A nanobody interface on bacterial gamma-glutamylcyclotransferase

The surface covered by the nanobody was a largely helical face of a bacterial gamma-glutamylcyclotransferase, where isoleucine, proline and aromatic side chains lay among charged ones. All structures and changes in binding described here were computed, and none was measured.

Target sequence: MYYFAYGSNMNLDQMKIRCPDSIFIRRVFLTGYRFVYDGKSYSRRGGVANIVKSAEDIVWGGLFEITESCLKNLDEYEGYPSFYNRKEFQVQDDERNFFNAIAYYRTGKVPSEPSSSYRQEVIQGARDCGLPEEYIKENL

Starting nanobody: EVQLVESGGGLVQAGGSLRLFCAASGFTVSDYNVAWLRQAPGKRREWVALITKSGSTTYADSVKDRFTISRDNAKNTVSLQMNSLKPEDTAIYFCARARRLGSLLWGQGTQVTVSS

Modelled complex:
């Protein structure tokens, strides 16, 4: 099954430890959403990565192939269903191939600054996945 | 309090061996996947070895057949046996585990220096 990571799970070291069976495929993007930091995480000391509907925006991330065992691990680490929810989203690569991928999201949150260490984890993950530098500078 | 503490680093000549230890406190080490990672000067951090909750092990290609990760549940430690060391293995070595609803839990790191 496919998993779309747009936050700290783009960090390949973190993803390898959380999901040993996962395979990074390629960078992909989700249209009609934008990346935000919102809500408050006590353990992260600030806002955390989320996606919210935004008709003219896109969210870049990493596409992973994962197992059922991996999904159970991710659910635990993301606090599903109470902290994050999940569903399938349609993402596409640079060559207009489309993939149905699971991603975690939250609703009803207020924008909030992340801690500097959390932001740097997300930025490093974006570079691990080869996301466009202009996207990283403008959105992360 | 939950923490990981690395030890066993030092200076060793090329071709030598060294054993690193990762001591866990505040949690049972066998309940988590635990990894060793390293960061050489001017390089980004890279994954080295992983032991799963079930005891399965995996290694980066650059250390395969030279390094061995193992777990001692009685001592609540994970260790990394490093054989046939090369100057390229010079780095700060960290152990890490996954954290629920948070970043990875990291140790402070231990320096390994391999002289030619």
């Amino acid at each position: 099954m496919y998993y779309f990571a747009y936050g700290s799970n783009m960090n390949l070291d973190q993803m390898k430890i959380r999901c040993p069976d996962s395979i990074f495929i390629r960078r992909v993007f989700l249209t009609g959403y934008r990346f935000v930091y919102d809500g408050k995480s006590y353990s992260r000391r600030g806002g955390v990565a989320n996606i919210v509907k935004s008709a003219e925006d896109i969210v870049w991330g990493g596409l992973f192939e994962i197992t059922e065992s991996c999904l159970k691990n991710l659910d635990e680490y993301e606090g599903y269903p109470s902290f994050y929810n999940r569903k399938e989203f349609q993402v596409q690569d640079d060559e207009r191939n489309f993939f149905n991928a699971i991603a975690y999201y939250r609703t009803g949150k207020v924008p909030s600054e992340p801690s500097s260490s959390y932001r740097q984890e997300v930025i490093q993950g974006a570079r691990d996945c080869g996301l466009p530098e202009e996207y990283i500078k403008e959105n992360l | 309090e939950v923490q990981l503490v690395e030890s066993g680093g030092g200076l060793v000549q090329a071709g030598g061996s060294l054993r690193l230890f990762c001591a866990a406190s505040g949690f049972t080490v066998s309940d988590y996947n635990v990894a060793w990672l390293r960061q050489a000067p001017g390089k980004r951090r890279e994954w080295v070895a992983l032991i799963t909750k079930s005891g399965s092990t995996t290694y980066a290609d650059s250390v395969k057949d030279r390094f061995t990760i193992s777990r001692d549940n009685a001592k609540n430690t994970v260790s990394l046996q490093m054989n046939s060391l090369k100057p390229e293995d010079t780095a700060i070595y960290f152990c890490a585990r996954a954290r629920r609803l948070g970043s990875l839990l990291w140790g402070q790191g231990t320096q390994v220096t391999v002289s030619s």

Residues were numbered sequentially along each chain, without an antibody scheme. Each design was compared with the parent sequence, the best so far, and its swaps were carried forward only where stated.

1. R97->W/R100->E/S103->I altered the binder's CDR3, where R97 grazed target I17, R100 lay against target E76 and S103 hydrogen-bonded to target E121. Predicted affinity was far lower. No reliable binding geometry emerged, leaving the cause unresolved.

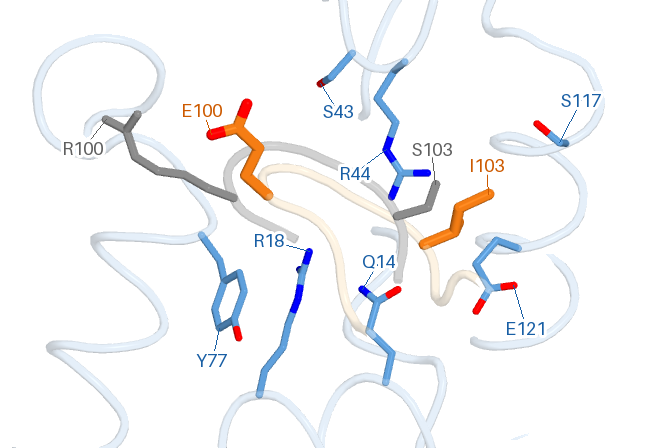
S103->I and R100->E near target R44, Y77 and E121, with old side chains gray, new ones orange and target residues blue. Here and below, any dashes link polar atoms that lie close in one sampled model; some don't hold up in repeat predictions, and the text doesn't count them.

2. S103->G removed the hydroxyl that bonded to target E121. The modelled interface improved, and this design became the parent sequence. The glycine backbone bonded to target Q14 and E121, although neighbouring loop bonds to target S43 and R18 were lost. Having no side chain probably let the backbone settle closer.

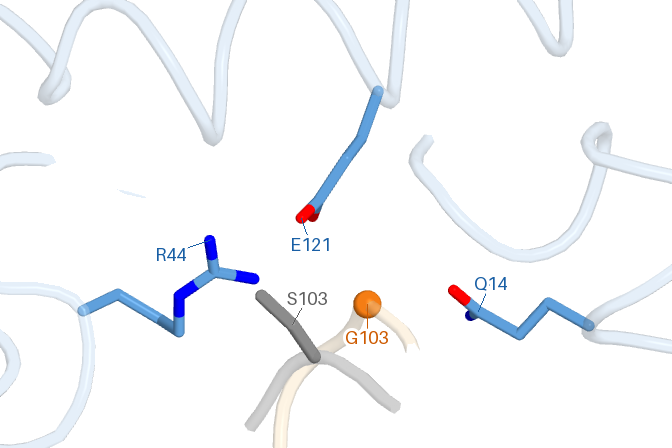
S103->G with target Q14, R44 and E121.

3. T58->Y/R99->I/R100->K spanned CDR2 and CDR3. Binder T58 had no lasting contact, R99 bonded through its backbone to target R18 while lying near target R44, and R100 now only skimmed the surface. Computed binding went up, and the swaps were kept. Y58 rested on target P20 and bonded to target D21, K100 met target Y77, and I99 retained the backbone bond. Added packing and reduced repulsion between arginines may both have helped.

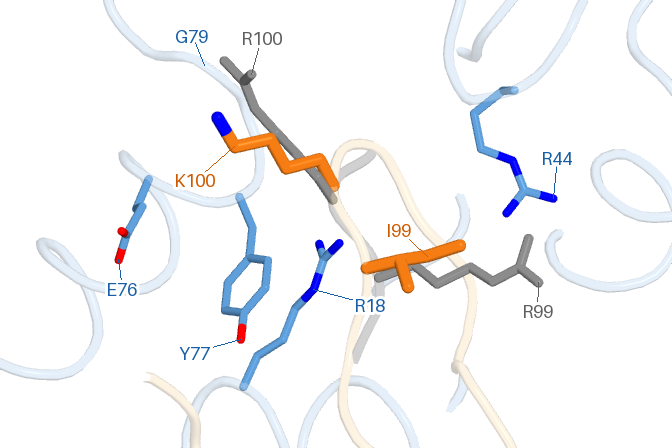
R99->I and R100->K with target R18, R44 and Y77.

4. L101->M/G103->Y/L104->T changed CDR3 again. L101 nestled among target R44, E78, F83 and Y84, G103 bonded to target Q14 and E121, and L104 touched target Q14 and I17. The design was predicted to bind far more weakly. It could not be placed reliably, perhaps because tyrosine needed room that glycine had not.

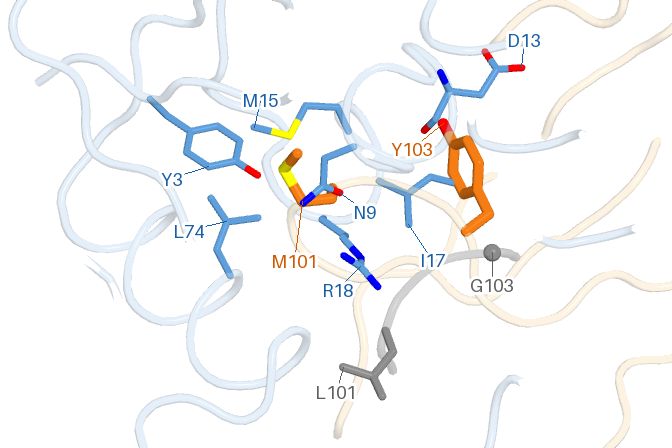
L101->M and G103->Y overlaid on the parent's pose, with target D13, I17 and R18.

5. T28->A shortened a CDR1 residue with no persistent target contact. Predicted affinity was essentially unchanged. Alanine likewise made no contact, which probably explained the indifference.

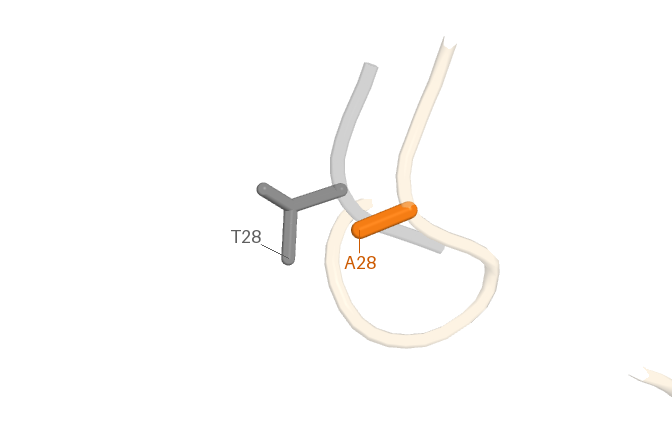
T28->A, with no target residue near enough to draw.

6. In Y32->R/N33->D/Y58->F, binder Y32 had brushed target Y77, N33 had bonded to the backbone of target I17, and Y58 had engaged target P20 and D21. The modelled interface deteriorated sharply. R32 and D33 made only glancing contacts, while F58 kept its packing without the hydrogen bond. Aspartate lacks asparagine's amide donor and phenylalanine lacks tyrosine's hydroxyl, so either loss could have mattered.

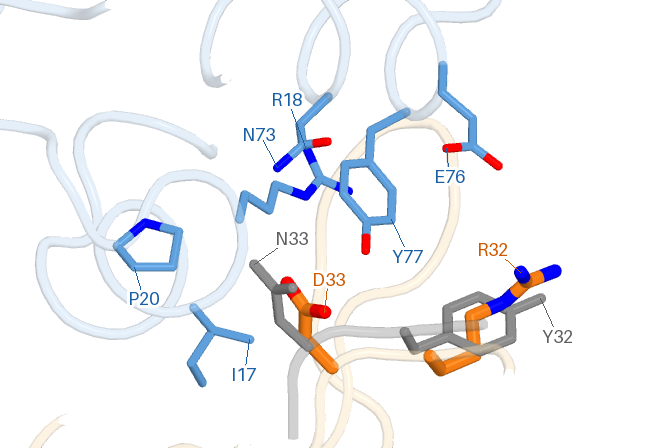
Y32->R and N33->D with target I17, E76 and Y77.

7. K100->R exchanged the CDR3 lysine lying against target Y77. Computed binding held about level. Arginine made the same contact, suggesting that either long, basic side chain served.

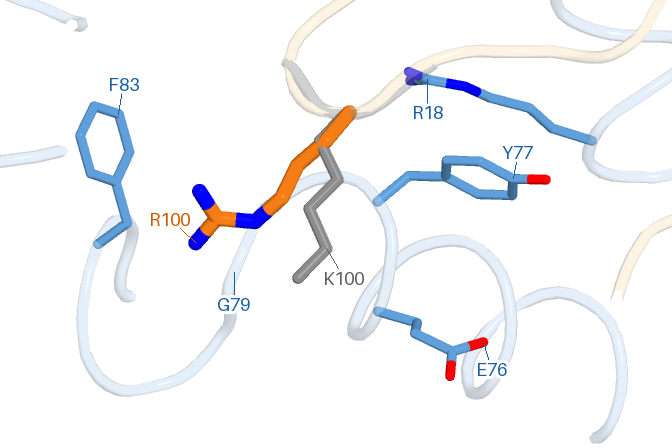
K100->R with target E76 and Y77.

8. V34->I/L50->I/S56->T involved one contacting residue, L50 in CDR2, which covered target I17 and P20. The design was predicted to bind more tightly and became the parent sequence. I50 lay against target K16 and P20, binder N33 gained a bond to the backbone of target R18, and binder Y58 lost its bond to target D21. Isoleucine's branching may have improved the seating, though no swap was isolated.

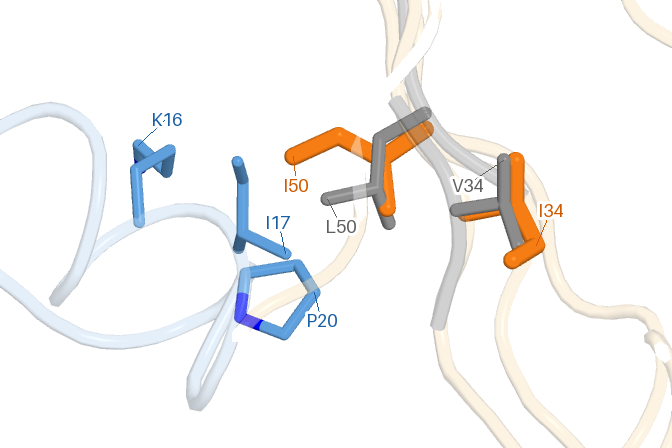
V34->I and L50->I with target K16, I17 and P20.

9. Y32->F/N33->D/A98->K replaced residues that respectively grazed target Y77, bonded to the target backbone at I17 and R18, and sat against target R18 and Y77. Computed binding went down steeply. No dependable pose was found, but a lysine beside target R18 could plausibly have brought crowding and repulsion.

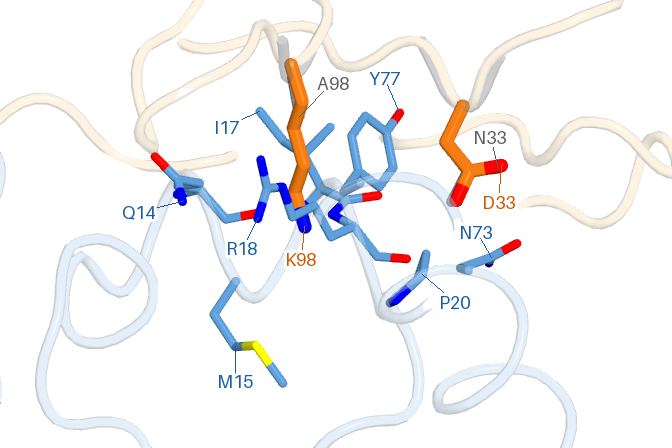
N33->D and A98->K overlaid on the parent's pose, with target I17, R18 and Y77.

10. A35->M/K53->H/L101->I reached all three CDRs. A35 touched target I17, K53 bonded to target N73 and formed a salt bridge with target E76, and L101 occupied the site by target F83 and Y84. Predicted affinity was much lower. M35 additionally reached target D13, but H53 lost both partners and I101 no longer met target R44 or Y84. The missing salt bridge was one likely cost.

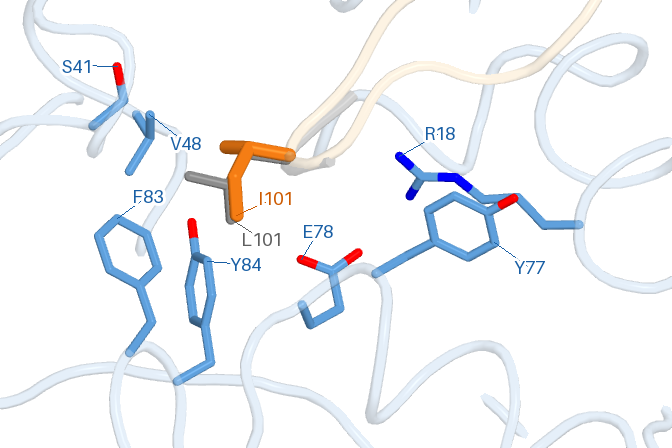
L101->I with target V48, E78, F83 and Y84.

11. N33->D/A98->P/L101->I altered the amide bonded to the target backbone, the alanine against target R18 and Y77, and the leucine by target F83. The modelled interface deteriorated greatly. P98 and I101 preserved their predecessors' contacts, whereas D33 lost its hydrogen bonds. Every design containing D33 fared badly, which implicated it without proof.

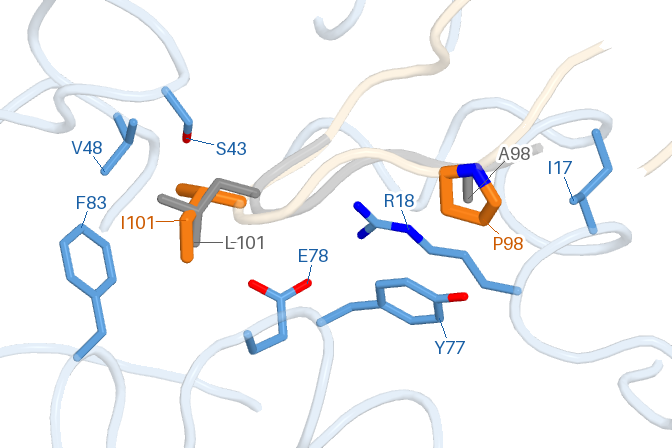
A98->P and L101->I with target R18, Y77 and F83.

12. A35->R/K53->N/Y58->H changed the binder's contacts with target I17, with target N73 and E76, and with target P20 and D21, respectively. Predicted affinity was far lower. The complex could not be modelled with confidence; arginine may have been too large and polar for the space by target I17.

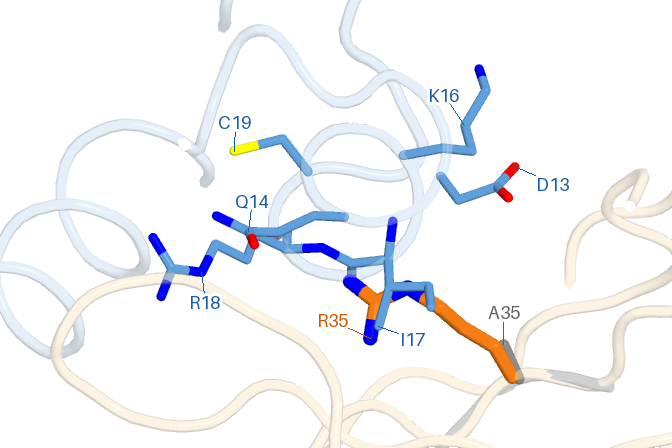
A35->R overlaid on the parent's pose, with target D13, K16 and I17.

13. Before I50->L/Y58->T/I99->Q, binder I50 and Y58 both touched target P20, and the I99 backbone bonded to target R18. Computed binding went down. Q99 kept that bond, but T58 lost contact, L50 traded target K16 for I17, and binder N33 released target R18. The CDR2 reversions therefore seemed the likelier cause.

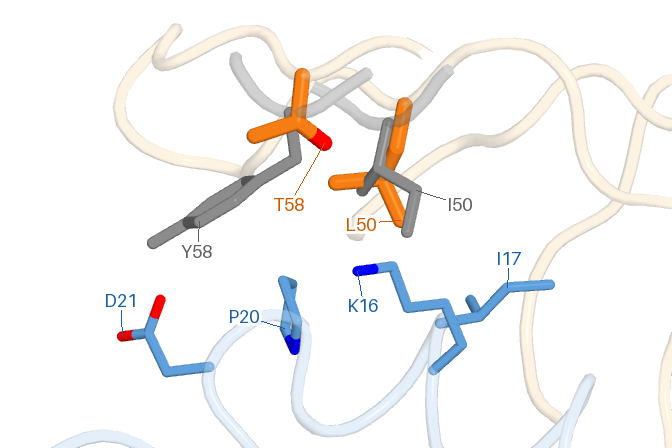
I50->L and Y58->T with target K16, I17, P20 and D21.

14. N33->H/R97->Y/L101->N replaced the amide bonded to target I17 and R18, an arginine grazing target I17, and the leucine against target F83 and Y84. The design was predicted to bind more weakly. H33 bonded to target N73 instead, Y97 found no partner, and N101 made backbone bonds without packing. Asparagine was probably too polar for that partly aromatic site.

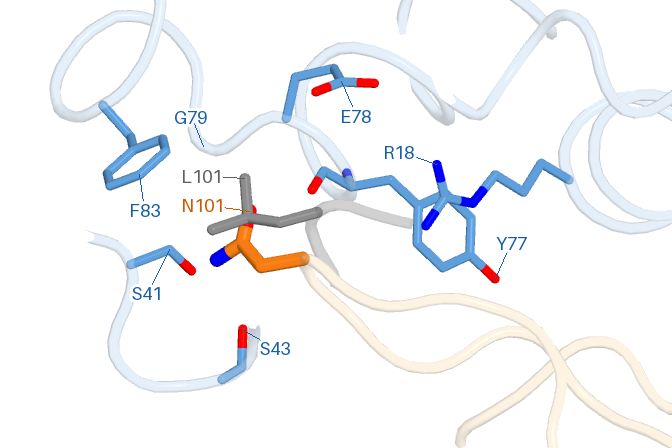
L101->N with target S43, Y77 and F83.

15. G102->Q added a side chain where the CDR3 backbone bonded to target R44. The modelled interface deteriorated. Glutamine leaned on that arginine without the bond, and binder N33 and K53 lost bonds to target R18 and N73. The added bulk apparently shifted the nanobody.

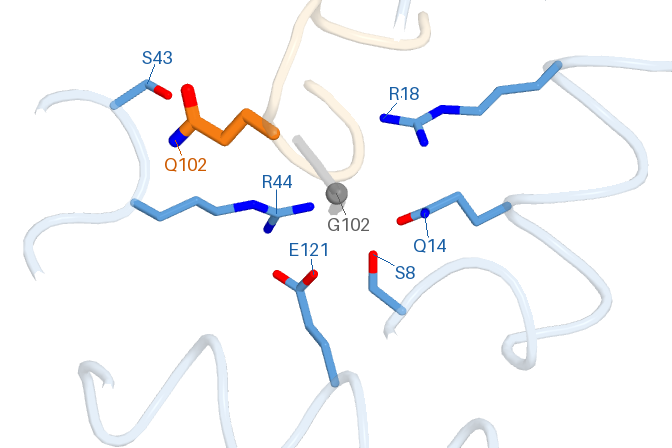
G102->Q with target R18, S43 and R44.

16. I50->L/K100->R/G103->S restored starting residues at positions contacting target K16 and P20, target Y77, and target Q14 and E121. Computed binding went down markedly. S103 bonded to target R44 and E121, L50 returned to target I17, and binder N33 and K53 lost contacts. Since K100->R alone had been neutral, the other swaps were the likelier culprits.

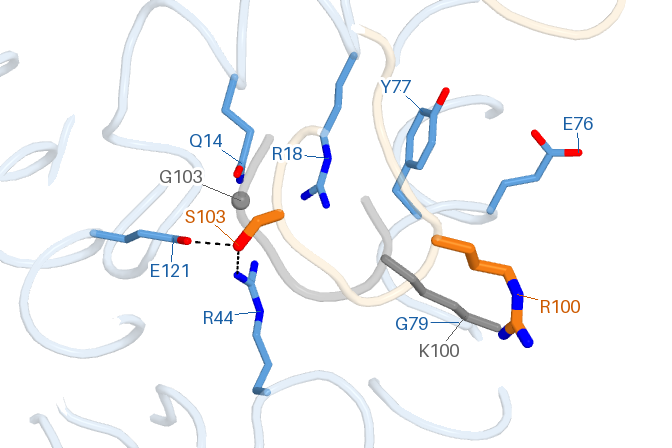
K100->R and G103->S with target Q14, R44, Y77 and E121.

17. In I50->L/T57->L/K100->I, binder I50 had touched target K16 and P20, T57 had no stable partner, and K100 had met target Y77. Predicted affinity was lower. I100 lay against target E76 and Y77, and L57 stayed unengaged. As with every return to L50, binder N33 lost its bond to target R18, suggesting that position 50 influenced how CDR1 sat.

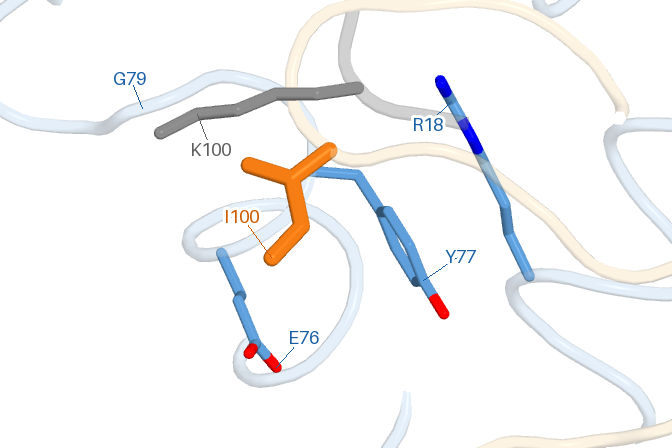
K100->I with target E76 and Y77.

Design 8 was the best overall, with a predicted affinity far higher than the start's and a confidently modelled interface. It carried V34->I/L50->I/S56->T/T58->Y/R99->I/R100->K/S103->G.

Final nanobody: EVQLVESGGGLVQAGGSLRLFCAASGFTVSDYNIAWLRQAPGKRREWVAIITKSGTTYYADSVKDRFTISRDNAKNTVSLQMNSLKPEDTAIYFCARAIKLGGLLWGQGTQVTVSS

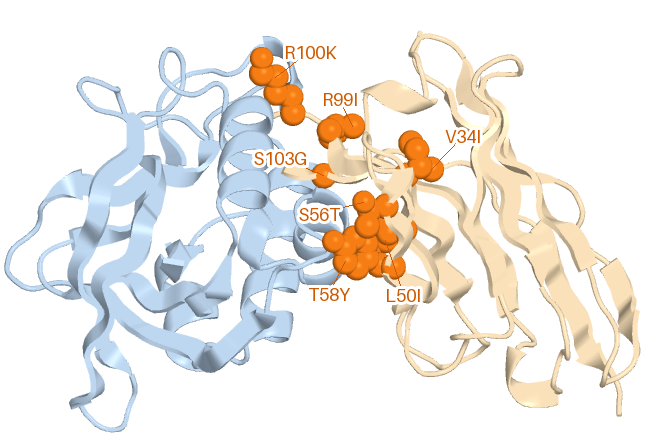
The final complex, with the target pale blue, the binder pale orange and side chains differing from the start as orange spheres.

The predictions favored a CDR3 with glycines at 102 and 103, whose backbones bonded to target R44, Q14 and E121; both preferences had support from single swaps. Binder position 100 accepted lysine or arginine against target Y77. Less directly, combined swaps favored leucine at 101 by target F83 and Y84, asparagine at 33 for the target backbone, lysine at 53 opposite target E76, and isoleucine at 50 with tyrosine at 58 around target P20. The binder's framework R44 and R45 formed salt bridges with target D128 and D13 but were never varied. The predictions argued against side chains at binder positions 102 and 103 and, more tentatively, against aspartate at 33, a polar residue at 101 and bulk in place of the alanines at 35 and 98.